The target is the IMD domain of human BAR/IMD domain-containing adapter protein 2: MSLSRSEEMHRLTENVYKTIMEQFNPSLRNFIAMGKNYEKALAGVTYAAKGYFDALVKMGELASESQGSKELGDVLFQMAEVHRQIQNQLEEMLKSFHNELLTQLEQKVELDSRYLSAALKKYQTEQRSKGDALDKCQAELKKLRKKSQGSKNPQKYSDKELQYIDAISNKQGELENYVSDGYKTALTEERRRFCFLVEKQCAVAKNSAAYHSKGKELLAQKLPLWQQACADPSKIPERAVQLMQQVASN

The starting design is a 64-residue minibinder: SVGRYFQGKKDYLREDGGSTNAWYSADAQEILLEALKEHAAAEGMTDDDADSIAEIEELMRRNR

Modelled complex:
Amino acid sequence: MSLSRSEEMHRLTENVYKTIMEQFNPSLRNFIAMGKNYEKALAGVTYAAKGYFDALVKMGELASESQGSKELGDVLFQMAEVHRQIQNQLEEMLKSFHNELLTQLEQKVELDSRYLSAALKKYQTEQRSKGDALDKCQAELKKLRKKSQGSKNPQKYSDKELQYIDAISNKQGELENYVSDGYKTALTEERRRFCFLVEKQCAVAKNSAAYHSKGKELLAQKLPLWQQACADPSKIPERAVQLMQQVASN
Amino acid sequence: SVGRYFQGKKDYLREDGGSTNAWYSADAQEILLEALKEHAAAEGMTDDDADSIAEIEELMRRNR
Repeated sequence: MSLSRSEEMHRLTENVYKTIMEQFNPSLRNFIAMGKNYEKALAGVTYAAKGYFDALVKMGELASESQGSKELGDVLFQMAEVHRQIQNQLEEMLKSFHNELLTQLEQKVELDSRYLSAALKKYQTEQRSKGDALDKCQAELKKLRKKSQGSKNPQKYSDKELQYIDAISNKQGELENYVSDGYKTALTEERRRFCFLVEKQCAVAKNSAAYHSKGKELLAQKLPLWQQACADPSKIPERAVQLMQQVASN
Repeated sequence: SVGRYFQGKKDYLREDGGSTNAWYSADAQEILLEALKEHAAAEGMTDDDADSIAEIEELMRRNR
């Protein structure tokens, strides 16, 4: 079997396209599907958090009606509001995850089988055409050499033979260059897809970092104040003590 | 619908410099157009598909 570098590179080129179509794209479809499942679960978290912190607001309302615990009502309302702000940031991250990653990847992969099939076919058609042109020149030279062997004047064919040899050399170079360019193109198609995926993941990572930073900043600011507000559970506010004293004097 | 071919100038302008935004090269316009038309014929033409086809046809016309 021919072991020429051009023939091996041609097979490698076809294999890159097939690997993208048969391995990368199906794996990317699964990646997108798992991303959609993850997005749905996170949306469920934001929904449940709303219910939980609405319940916390109800507890704050009860505390606000108490003469002994009115200030803790404000603390409970602040807790609910801080967590509402954190969940709003998670919702913004989810919008970016959907719009900047999942939707964009899905749009690309949807068309990609047709795109890659067309690209591979274009490459194969031109490679075959250049190969056929080379084969034709080689066949004509062989035919000419048979005529030269049977001739009484073989010098008559010498210039024509050199012309075919030059044409074969040029056509072989053209084929080799086309195949080499085809391999580079195929590898570039593959690399563009991975670079696109990594870039979209970086955009999501940036928004995820913003979400986590928001939570850390808000909670670190507020937590010591909330801990102080409940530090003395036996201390009744002065207004309640004054009211108790006023009622007792009558 | 496969959405629009370009997500704004960024995808188009990044084609030329090793940009990580571009799935398709500038040299891919003819192949991409063929694939888009084949997709629309098989799945039904959406407004986004028509806009993408028109945008690519305009780019190819400017390059002739």

The site is a helical surface where the target's hydrophobic L28, L111, Y115 and F196 lie among its charged K108, E110, D112, R114 and R192. The binder faces it with two helices and the loop between them.

All structures and outcomes here are computed, not measured, with each effect coming from a comparison of predicted interfaces. Each edit is made on the template, meaning the best design so far.

## Design 1: L36V

Problem: True or false: L36V is predicted to outperform the template.

Solution: False, the two tie. On binder helix 2, valine rests against target L111 just as leucine does, so the shorter hydrophobic side chain seems sufficient. A tie leaves the template unchanged.

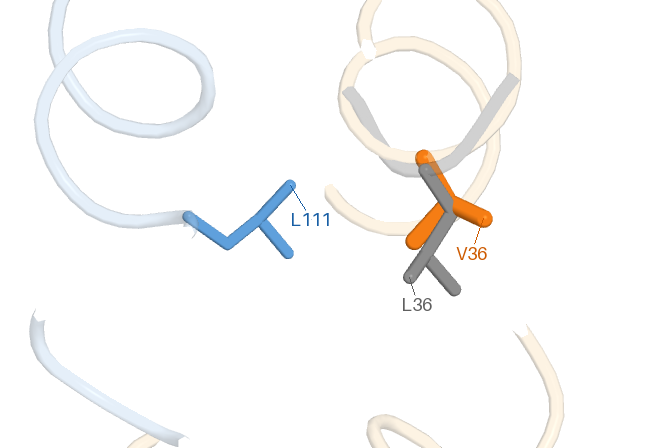
L36V beside target L111, with the old side chain gray, the new one orange and the target blue. The close-ups each come from a single predicted structure, whose polar contacts are dashed; the text follows the consensus of the predictions, so the two can differ.

## Design 2: W23D

Problem: Does W23D strengthen predicted binding?

Solution: No, it weakens it. The binder's loop tryptophan lies against target L28, K108, D112, R193 and F196, and hydrogen-bonds to D112. Aspartate instead forms salt bridges with target K108 and R192, and the binder shifts. Those charge pairs apparently cannot replace the broad ring's packing.

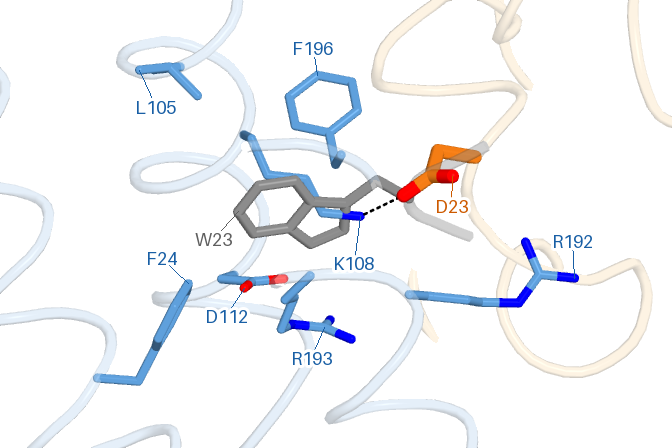
W23D among target F24, L105, K108, D112, R192, R193 and F196.

## Design 3: A28R

Problem: Does A28R make the modelled binder less effective?

Solution: Yes, less effective. This helix 2 alanine sits against target Y115. Arginine keeps that contact and adds hydrogen bonds to target Y17 and Y115 and a salt bridge to E189. The added contacts don't explain the drop, though accommodating so long a side chain may be costly.

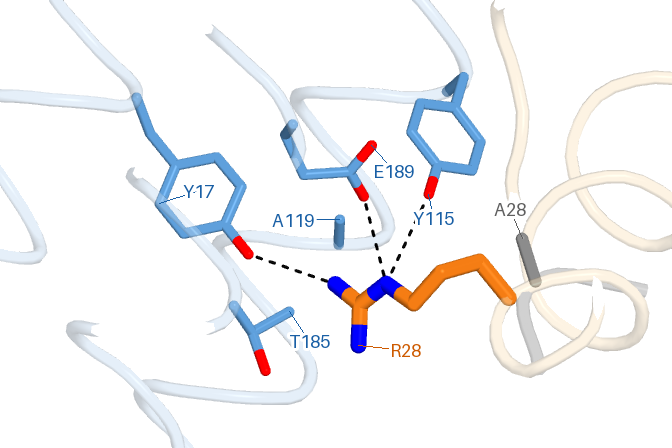
A28R with target Y17, Y115, A119, T185 and E189.

## Design 4: E43K

Problem: After E43K, does predicted binding go down?

Solution: No, it stays level. The helix 2 glutamate only grazes target R114, and lysine finds no lasting partner. The position is probably too peripheral for its charge to matter.

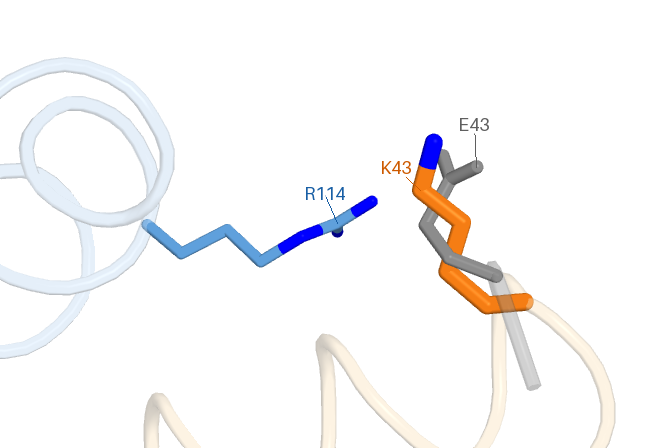
E43K and target R114.

## Design 5: L32M

Problem: Where does L32M stand against the template in predicted binding?

Solution: Level with it. On helix 2, methionine keeps leucine's contact with target Y115 and also reaches R114. The binder shifts, gaining some contacts and losing others for no net benefit.

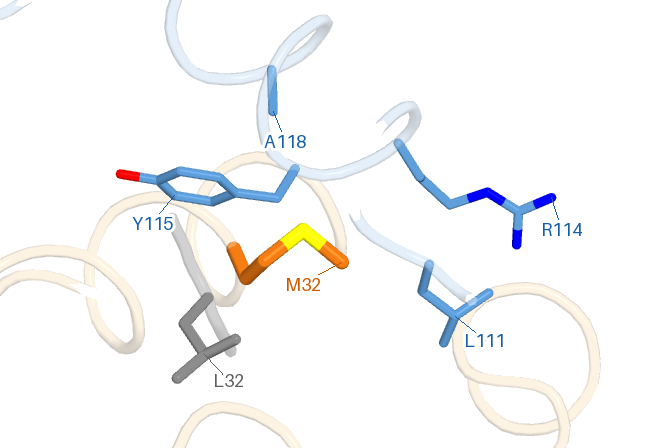
L32M with target L111, R114, Y115 and A118.

## Design 6: A28S

Problem: True or false: A28S is expected to bind better than the template.

Solution: False, it is a tie. Serine stays against target Y115, like alanine, and adds a hydrogen bond to it. Together with A28R, this suggests that small size matters more here than extra polar contacts.

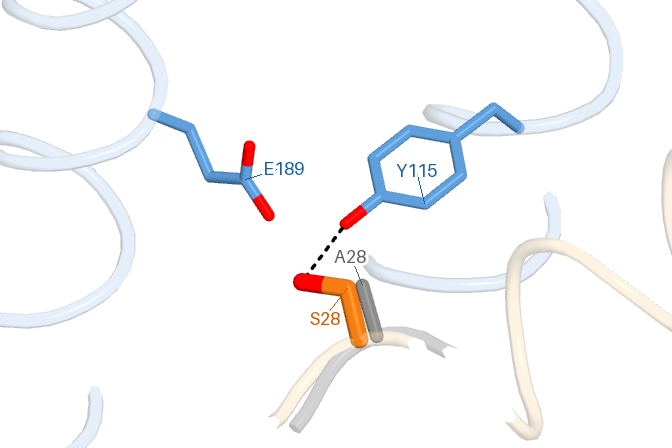
A28S with target Y115 and E189.

## Design 7: H39E

Problem: Does H39E strengthen binding in the model?

Solution: Yes, and the edit joins the template. The helix 2 histidine leans on target E110 and L111, whereas glutamate forms a salt bridge with target R114. The binder repositions, bringing its Y5 onto target L111 and R114 while its A35 loses contacts. Both the charge pairing and the new placement may contribute.

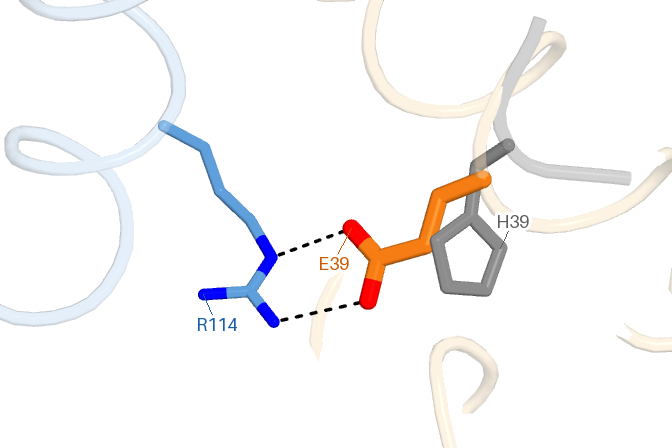
H39E and target R114, with the old binder laid onto the new pose.

## Design 8: A22D

Problem: Is A22D predicted to make the binder less effective?

Solution: No, equally effective. This loop position hydrogen-bonds to target R192 through its backbone with either side chain. Aspartate adds a salt bridge to target K108, but binder Y12 loses its contact with that lysine, perhaps cancelling any gain.

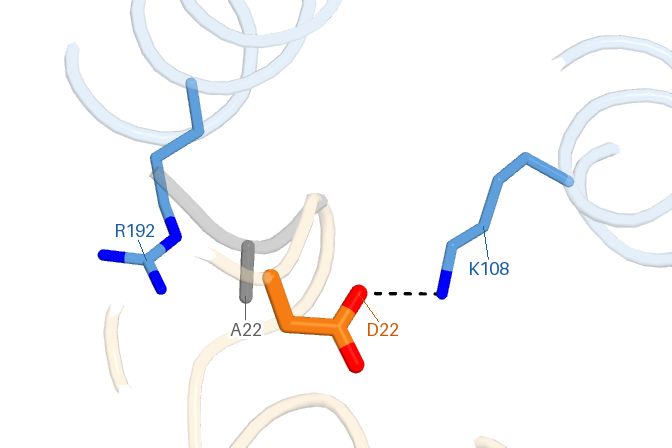
A22D with target K108 and R192.

## Design 9: D16G

Problem: Does computed binding fall after D16G?

Solution: Yes, it falls. The helix 1 aspartate forms a salt bridge with target K108, while glycine makes no stable contact. Binder N21 also lets go of target E199. The missing charge pair is a likely cause, and flexible glycine may loosen the helix too.

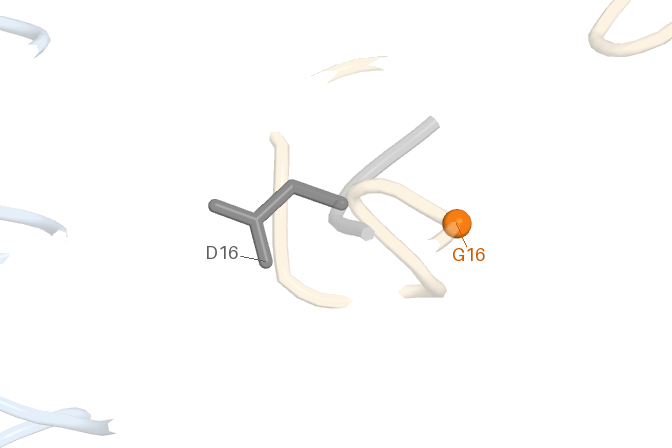
D16G, with the old binder laid onto the new pose and no target residue near enough to draw.

## Design 10: A22Q

Problem: How does A22Q compare with the template in modelled binding?

Solution: They are level. Glutamine preserves the loop's backbone hydrogen bond to target R192. With alanine, aspartate and glutamine faring alike, the backbone seems to do the work here.

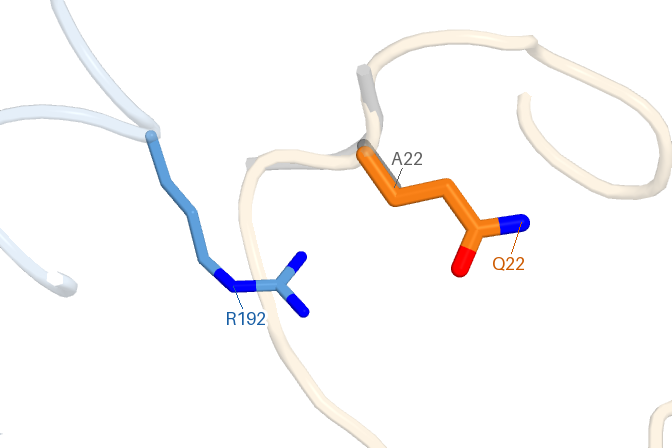
A22Q and target R192.

## Design 11: W23M

Problem: True or false: W23M beats the template in predicted binding.

Solution: False, it does far worse. The loop tryptophan now touches target F24 as well as its earlier partners. With methionine, the binder cannot be placed reliably, so its contacts are unknown. Hydrophobicity alone appears insufficient, as methionine lacks both the flat ring and the NH that bonds to target D112.

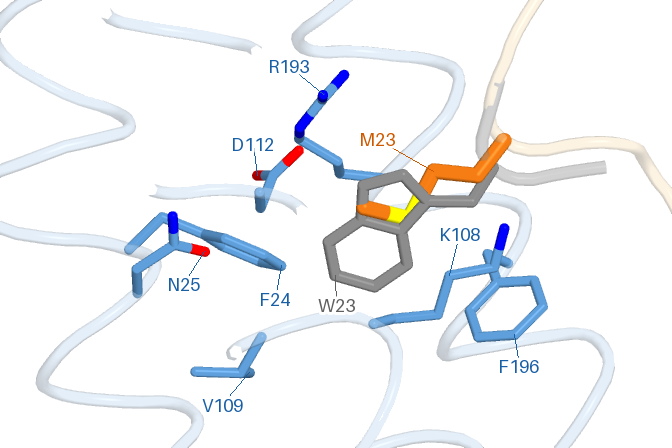
W23M among target F24, N25, K108, V109, D112, R193 and F196.

## Design 12: K9F

Problem: Does K9F strengthen computed binding?

Solution: Yes, by a large margin, and it is carried forward alongside H39E. Both lysine and phenylalanine merely brush target L111 from helix 1, so direct contact doesn't explain the gain. The effect may be indirect: binder Y24 now meets target L111 and hydrogen-bonds to the backbone of target D112, while binder L36 reaches target R114.

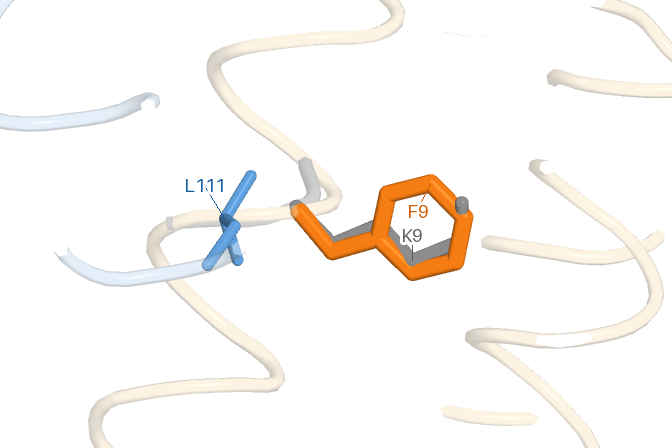
K9F and target L111.

## Design 13: R4K

Problem: Does R4K leave the binder less effective in the model?

Solution: No, just as effective. Either residue forms a salt bridge from helix 1 to target E110, suggesting that the two positive side chains are interchangeable here.

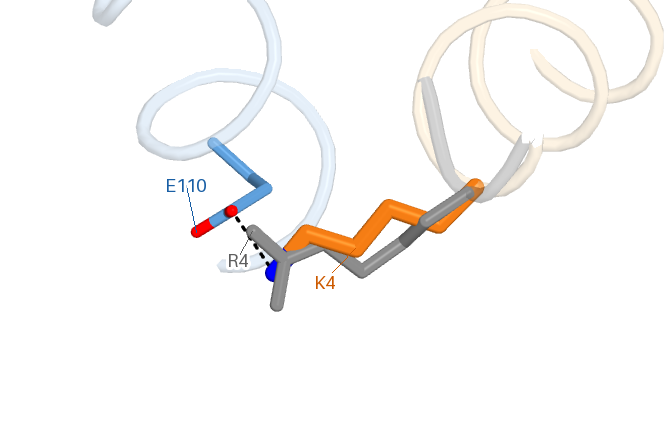
R4K and target E110.

## Design 14: E15Q

Problem: With E15Q, does predicted binding drop?

Solution: No, it holds steady. The helix 1 glutamate skims target Q104 and Q107, and glutamine gains a hydrogen bond to Q104. Such a bond may be worth little when water can supply an equivalent.

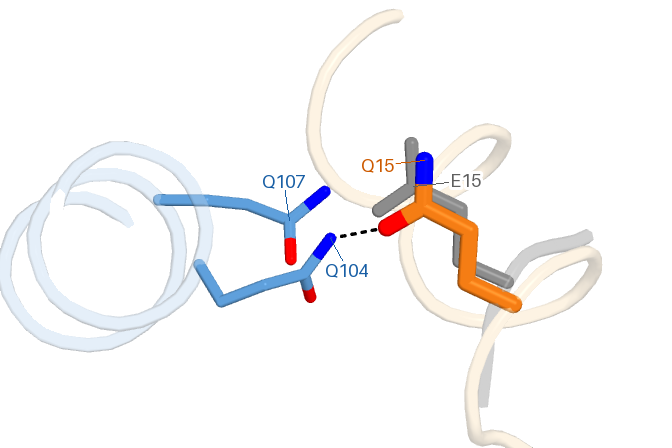
E15Q with target Q104 and Q107.

## Design 15: L36R

Problem: Where does L36R rank against the template in computed binding?

Solution: Far behind it. The helix 2 leucine now rests on target R114, while arginine lies against target L111 instead. The salt bridges from binder R4 to target E110 and binder D16 to target K108 both disappear. Since valine is tolerated in the starting design, the trouble may be a long, positive side chain near target R114.

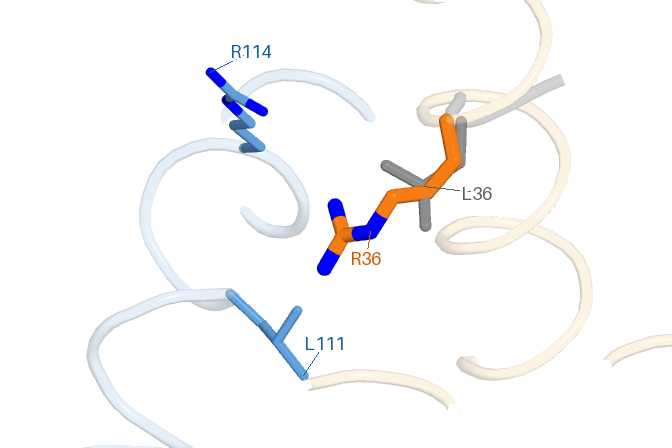
L36R with target L111 and R114.

## Design 16: A35W

Problem: True or false: A35W is predicted to improve on the template.

Solution: False, it underperforms. Alanine on helix 2 hardly reaches target R114 and A118, and tryptophan presses against both. However, target R114 loses its salt bridge with binder E39 and its contact with binder L36. The bulky ring seems to displace more useful interactions.

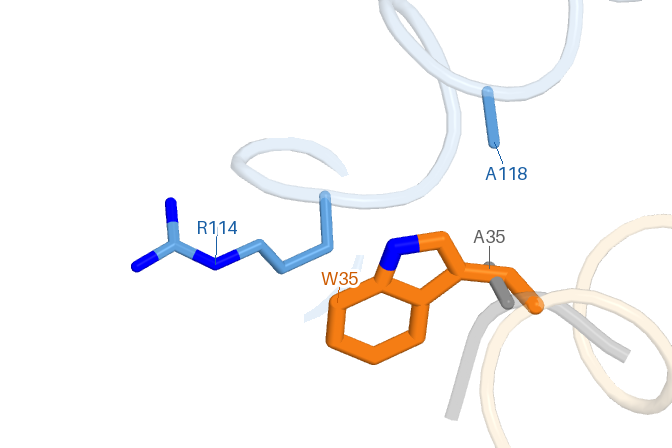
A35W with target R114 and A118.

## Design 17: G8L

Problem: Does G8L strengthen modelled binding?

Solution: Yes, slightly, and the edit is kept. Glycine on helix 1 scarcely meets target Q107 and L111. Leucine settles against both, and its backbone hydrogen-bonds to Q107. It plausibly fills spare room, although binder Y5 loses contact with target E110.

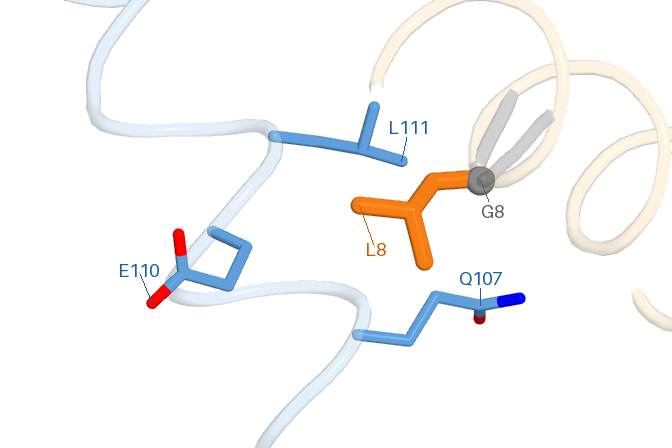
G8L with target Q107, E110 and L111.

## What this target wants

The best design of the series combines G8L/K9F/H39E. It ranks far above the start and has a confidently predicted interface.

Its sequence is: SVGRYFQLFKDYLREDGGSTNAWYSADAQEILLEALKEEAAAEGMTDDDADSIAEIEELMRRNR

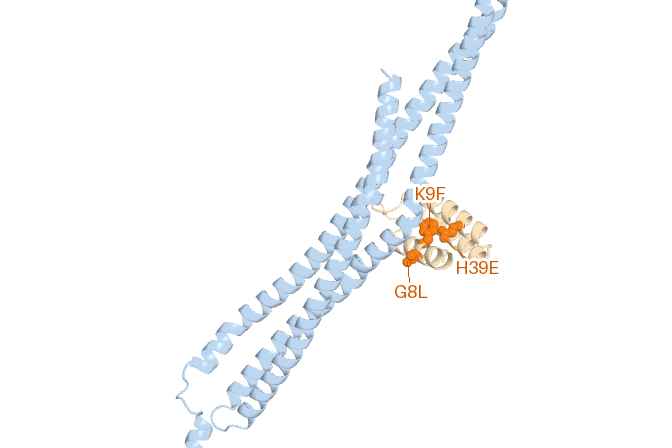
The whole final complex, with the target pale blue, the binder pale orange and the G8L/K9F/H39E side chains as orange spheres.

The predictions favor a loop anchored by binder W23, whose ring lies among target F24, L28 and F196 and hydrogen-bonds to target D112. Beside it, binder L8, Y12, Y24, I31 and L32 spread aliphatic and aromatic side chains over target L111 and Y115. Phenylalanine is strongly preferred to lysine at binder position 9, for reasons that remain unclear.

Around this core, the predictions favor complementary charges: binder D16 opposite target K108, binder E39 opposite target R114, and arginine or lysine at binder position 4 opposite target E110. Binder positions 15, 22 and 43 tolerate the edits tried.

On the binder, the models argue against replacing W23, putting glycine at 16, crowding the small positions 28 and 35, or trading the hydrophobic residue at 36 for arginine.